Side-chain swaps in a minibinder against a carboxymuconolactone decarboxylase-like protein

The target is a bacterial protein with a carboxymuconolactone decarboxylase-like domain. Its site combines a largely hydrophobic group of helices with loops that offer exposed backbone for hydrogen bonding.

Target sequence: MTRTTTLTPEQVPAESSATLNAFTKSLGFTPNMMAAFAQSPIAFNAWSALLGALSKALDVKTRDSIGLAVSEVNGCDYCLTVHSFTAEHMARMPADDILLARKGHANDPKRDAAIQFARKVIETRGKVSDADLQAVRDAGYTDANVMEIVALVAMYSLTNFFNNVFDPEKDFPAVAPAGSI

The starting binder, 70 residues long: MPKTEKKADKLYKKLMKNSSRFRRLVKDWKKTKRMPSQKKINKFPEEQRDLVKWGLGWKVAMKNAKHWGF

Structure prediction before any mutation:
């Protein structure tokens, strides 16, 4: 099942404590993935800093949609439970929009272009075509916005890779597995 | 999710009254802030398992206005 230790509160390294406590206060509980990730203050605090900085990128519905699409491609079932929870309860996305985002689409044409571009980025490892780049620009995204999409893809993939490597026990509401919709 | 919240609150009150197993889970959660293991959750009927977890942490996460995604 899980392939690393899920730290108890007394096992948390001192240099991870402030970051972990802030997440716990905000969420009401400590996610198992964070209790595991906290074993490395260097990696955990770097991940947390990146997450915090990118919380200002684009808009909340587009960020969650990118997280869903990237997590689907990377096959991260844990991550899909988290992004589905935040999309539904914090971004106020309808259930149908969440499922569309997992399939790489949105009803909003501008968001649809961002999600499709994000999928191209992860699928090609950044080697998108000229046509791919033009399509996201034509939807009204500036190059600064496109750079934010690229950064979000990388940040969500870091979370996906961690959770795929270590397989923490799920502790958010269940959703359909990657590849099943 | 007002419908799920109402069901979870009703189940929470019922289990606090009638289940020593549940009261122990709540005590441990208040101390550690860790969601109980799936093994412990599986001791409840399948239809209650998500509602139990909802009462132990998801309620707070749902009520926070600040967005977080990871």
């Amino acid at each position: 099942m899980t392939r690393t230790t899920t730290l108890t509160p007394e096992q948390v390294p001192a240099e991870s404590s402030a970051t972990l406590n802030a997440f716990t206060k905000s969420l009401g509980f400590t996610p198992n993935m964070m209790a595991a990730f906290a074993q490395s203050p260097i990696a955990f605090n770097a991940w947390s800093a990146l997450l915090g900085a990118l919380s200002k990128a684009l808009d909340v519905k587009t960020r969650d949609s990118i997280g869903l699409a990237v997590s689907e491609v990377n096959g991260c079932d844990y991550c899909l439970t988290v992004h589905s929870f935040t999309a539904e309860h914090m971004a106020r996305m309808p259930a149908d929009d969440i499922l569309l985002a997992r399939k790489g689409h949105a009803n909003d044409p501008k968001r649809d272009a961002a999600i499709q571009f994000a999928r191209k980025v992860i699928e090609t490892r950044g080697k998108v075509s000229d046509a791919d780049l033009q399509a996201v620009r034509d939807a009204g995204y500036t190059d600064a916005n496109v750079m934010e999409i690229v950064a979000l893809v990388a940040m969500y993939s870091l979370t996906n890779f961690f959770n795929n490597v270590f397989d923490p026990e799920k502790d958010f509401p269940a959703v359909a597995p990657a590849g099943s919709i | 999710m007002p419908k799920t919240e109402k069901k979870a609150d009703k189940l929470y009150k019922k289990l606090m009254k009638n289940s020593s197993r549940f009261r122990r889970l709540v005590k441990d959660w208040k101390k550690t802030k860790r969601m109980p293991s799936q093994k412990k959750i599986n001791k409840f009927p399948e239809e209650q398992r998500d509602l139990v977890k909802w009462g132990l942490g998801w309620k707070v996460a749902m009520k926070n206005a600040k967005h977080w995604g990871f």

All structures and binding outcomes here are computed predictions, with no affinity measurements behind them.

At the start, the binder's loop at 33 to 35 runs along target F29 and T30, its fourth helix lies against target L27, F29 and F85, and its terminal F70 sits in a hydrophobic pocket. Each design is made from the best one so far, which I call the template, and compared with it.

With T32G, predicted binding suffers badly. Binder T32, at the end of the second helix, rests on target P9, while the glycine variant has no reliable placement. Losing that contact and loosening the backbone just before an interface loop could both contribute.

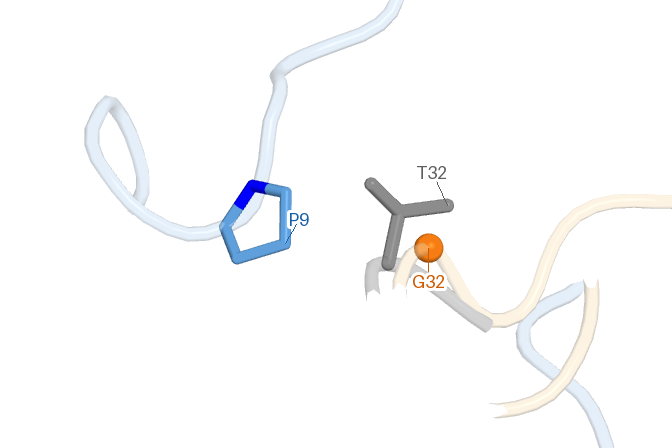
T32G beside target P9, with the old side chain in gray, the new one in orange and target residues in blue. In every panel, a dashed line is a polar contact in that particular model; some don't hold up in repeat predictions, and the text doesn't count them.

K33G with W58I has a strongly unfavorable predicted effect. Binder K33 touches target T24 and pairs backbone to backbone with T30. Binder W58, in the fourth helix, covers target F29, F85 and D171 to P173, and hydrogen bonds to the D171 backbone. The variant cannot be placed with confidence. A floppier loop and a lost aromatic surface are both plausible costs, but they cannot be separated.

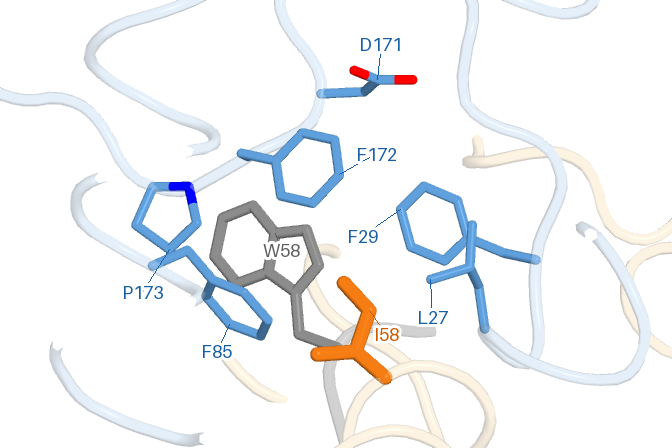
W58I among target L27, F29, F85, D171, F172 and P173.

N64M is modelled as an affinity-reducing change. In the binder's tail loop, N64 lies against target S26 and hydrogen bonds to its backbone. Methionine cannot donate that bond, which may explain the loss, though its own contacts are uncertain.

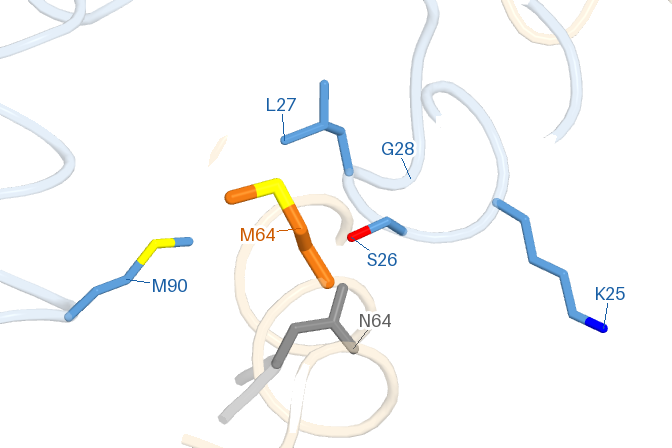
N64M laid onto the template's pose, near target S26, L27 and M90.

For R34W, binding is expected to weaken. Binder R34 reaches from its loop to touch target P9 and T30, hydrogen bonding to T30 and the L7 backbone. No dependable pose emerges for the variant, and a rigid indole probably cannot reproduce arginine's polar reach.

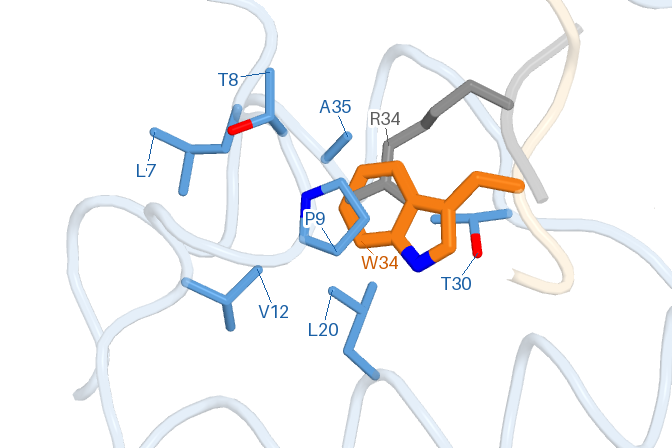
R34W with target L7, P9, T30 and their neighbors.

The computed effect of A61V with N64F is unfavorable. Binder A61, in the fourth helix, sits against target L27 and F85 and shares a backbone hydrogen bond with L27. Valine might crowd that approach, while phenylalanine gives up the amide that bonds to target S26. The variant's placement is uncertain, and neither swap can be singled out.

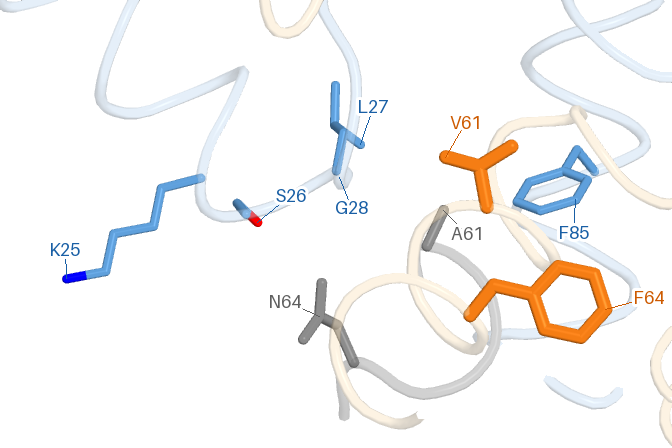
A61V and N64F laid onto the template's pose, near target S26, L27 and F85.

The L56W variant lowers predicted affinity. Binder L56, also in the fourth helix, only grazes target G28 and F29, and the variant has no trustworthy pose. The contacts do not explain this result.

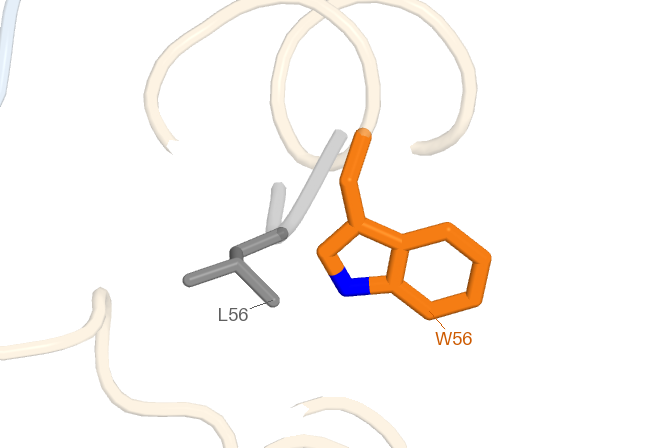
L56W, with no target residue close enough to be drawn.

As for L56Y, modelled binding suffers too, again without a clear placement. Since two aromatics fare poorly at this marginal contact, leucine may matter for the binder's own packing.

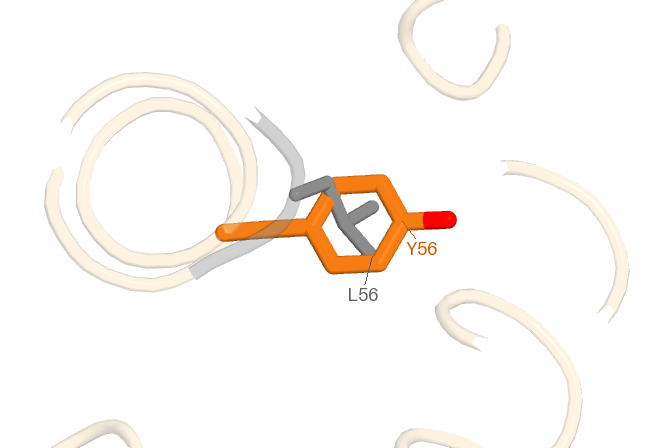
L56Y, with no target residue near enough to show.

G57L with W68I has a strongly favorable predicted effect. Binder G57 hardly reaches the target, whereas L57 projects from the fourth helix onto target F29, F85, F172 and P173. In the tail, W68 touches target L27, F85, T86, M90 and F172, while the smaller I68 settles on F23 and L27.

The pose also shifts. Binder E5 gains a hydrogen bond to target H89 and a salt bridge to R92. Binder R34 loses its contact with target P9 and its hydrogen bond to T30, and binder M35 leaves target F29. Leucine plausibly fills an aromatic patch and steadies the helix, and isoleucine may let the tail reseat, but the credit belongs to the pair. Both swaps enter the template.

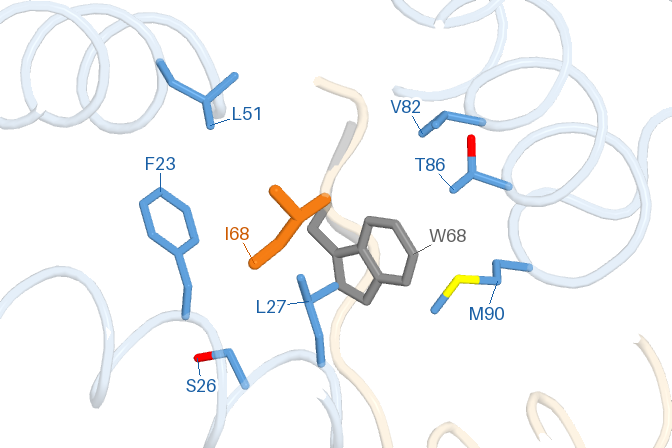
W68I among target F23, L27, T86, M90 and nearby residues.

A65T comes out as roughly affinity-neutral in the prediction. Binder A65, in the tail, touches target L27. Threonine keeps that contact and adds S26 without an evident benefit, so the template retains alanine.

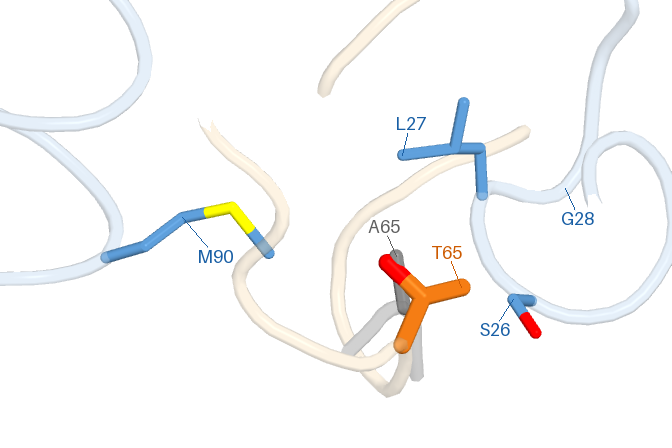
A65T near target S26, L27, G28 and M90.

With P2S, predicted binding improves. Near the binder's N terminus, P2 only brushes target E88, H89 and R92, whereas S2 hydrogen bonds to E88. Binder K53 also gains contact with target P173. A small hydroxyl is a natural partner for a carboxylate, which may account for the gain. S2 is carried forward.

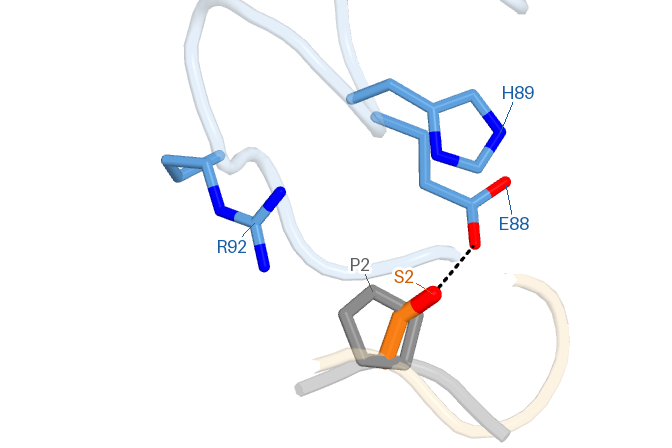
P2S beside target E88, H89 and R92.

The modelled effect of W29L is strongly favorable. Binder W29, in the second helix, leans on target F29, which leucine scarcely reaches. Elsewhere, binder M35 regains target F29, binder W58 picks up target M90, and binder W54 trades its contact with target P173 for a hydrogen bond to H89. Removing the bulky ring seems to let other side chains seat better. This design becomes the template.

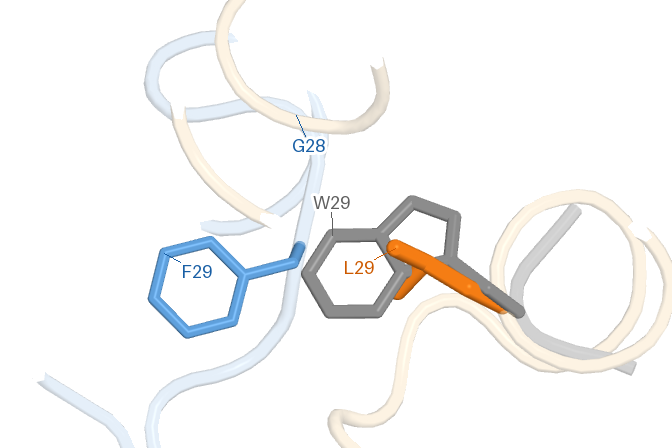
Binder W29L next to target G28 and F29.

Q38R with L57F is predicted to reduce affinity sharply. Binder Q38, in the third helix, rests on target E169 and hydrogen bonds to it through its own backbone; arginine keeps only the bond. Binder L57 now touches target F29, F85 and F172, and phenylalanine adds D171 and P173. Binder K53 and W54 gain contacts on that same target loop, but binder D50 loses its hold on target P173 and the A174 backbone, and the E5 salt bridge goes. Those losses may outweigh the added packing. The template stays.

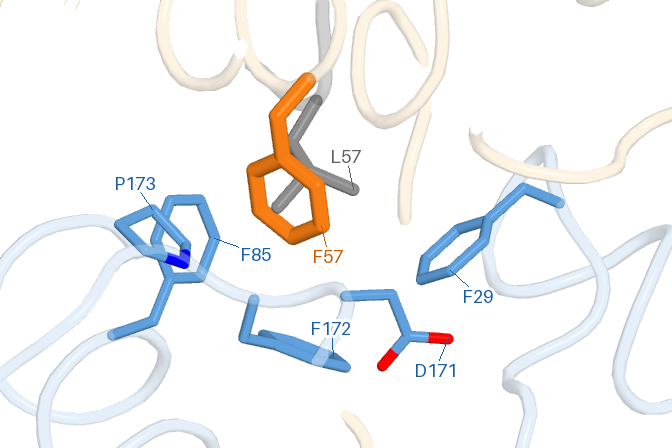
L57F, from the double swap, among target F29, F85, D171, F172 and P173.

For E5Y, computed binding is essentially unaffected. Binder E5, in the first helix, bonds to target H89 and R92 but also sits near the like-charged E88. Tyrosine simply lies against H89. Lost attraction and relieved repulsion may roughly cancel, and the template keeps E5.

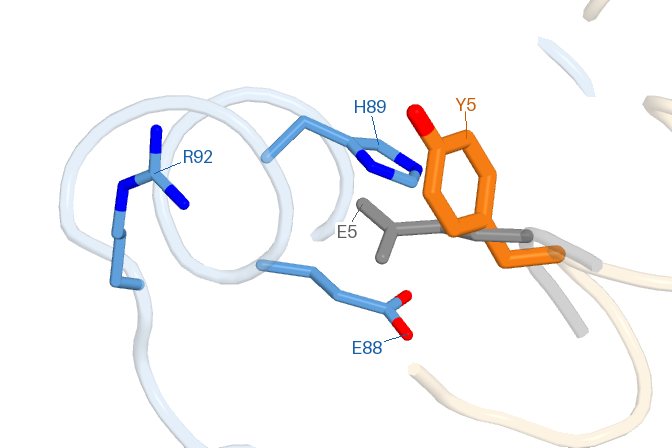
E5Y beside target E88, H89 and R92.

L57F alone has an unfavorable predicted effect. The ring keeps leucine's partners and adds target P173, and binder K53 and W54 again gain contacts. However, binder D50 again lets go of target P173 and A174, and binder Q38 no longer rests on target E169. The larger side chain probably disturbs the fit along this loop. The drop is smaller than for the pair, suggesting that Q38R adds a cost of its own there.

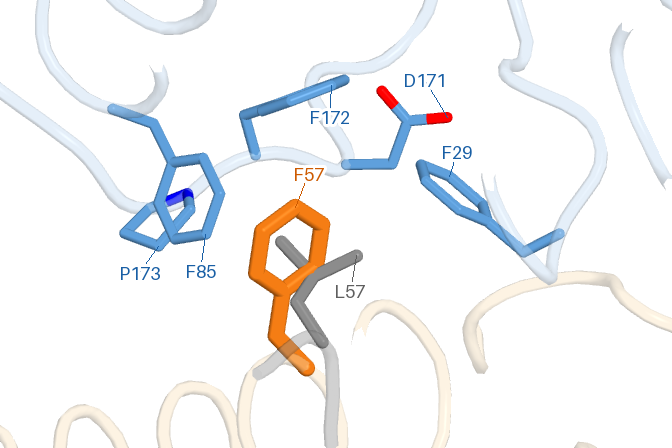
L57F as a single swap, among target F29, F85, D171, F172 and P173.

The S2Y and A65L variant is modelled as affinity-reducing. Binder Y2 lies against target E88 without serine's hydrogen bond. Binder L65 gives up alanine's contact with target L27 and only skims M90, while neighboring K66 loses its backbone pairing with target S26. Either swap could be responsible, and neither is kept.

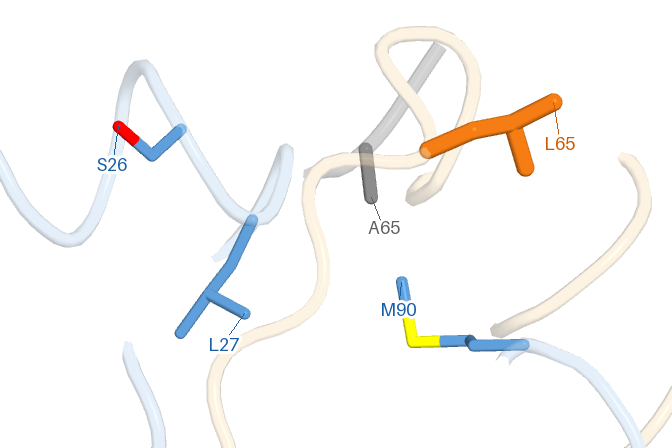
A65L near target S26, L27 and M90.

The best design of the series carries P2S, W29L, G57L and W68I. Its predicted binding is far better than the start's, and its interface is modelled with confidence.

Final sequence: MSKTEKKADKLYKKLMKNSSRFRRLVKDLKKTKRMPSQKKINKFPEEQRDLVKWGLLWKVAMKNAKHIGF

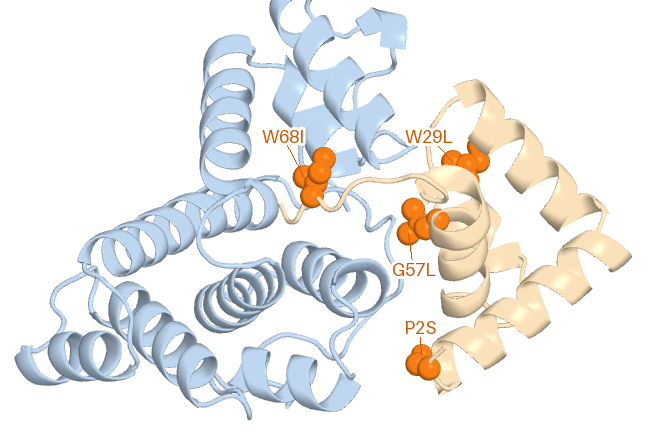
The whole final complex, with the target in pale blue, the binder in pale orange and side chains that differ from the start as orange spheres.

For this target, the predictions favor a hydrophobic center with carefully sized side chains. Binder L57 covers target F29, F85 and F172, where leucine does better than phenylalanine, and binder W54, W58 and M62 also gather on target F85. In the tail, I68, favored together with L57, meets target F23 and L27, while F70 fills the pocket that includes target W47, L51 and V82. Position 65 accepts a small residue, alanine or threonine.

Around that center, the predictions favor polar anchors, many involving backbone. Binder K33 and R34 hold target T30 and L7, binder Q38, D50 and K53 hold the target loop from E169 to A174, and binder K66 pairs with target S26. Serine suits position 2 opposite target E88, while position 5 takes glutamate or tyrosine about equally. Several of these residues, including D50 and F70, are never varied, so their roles rest on modelled contacts alone.

The main thing to avoid is extra bulk, since aromatics at binder 29, 34, 56 and 57 all give weaker predicted binding than leucine or, at 34, arginine. In the starting pose, glycine at 32 and methionine at 64 are also disfavored. Added contact at one position is worth little if it costs the hydrogen bonds around it.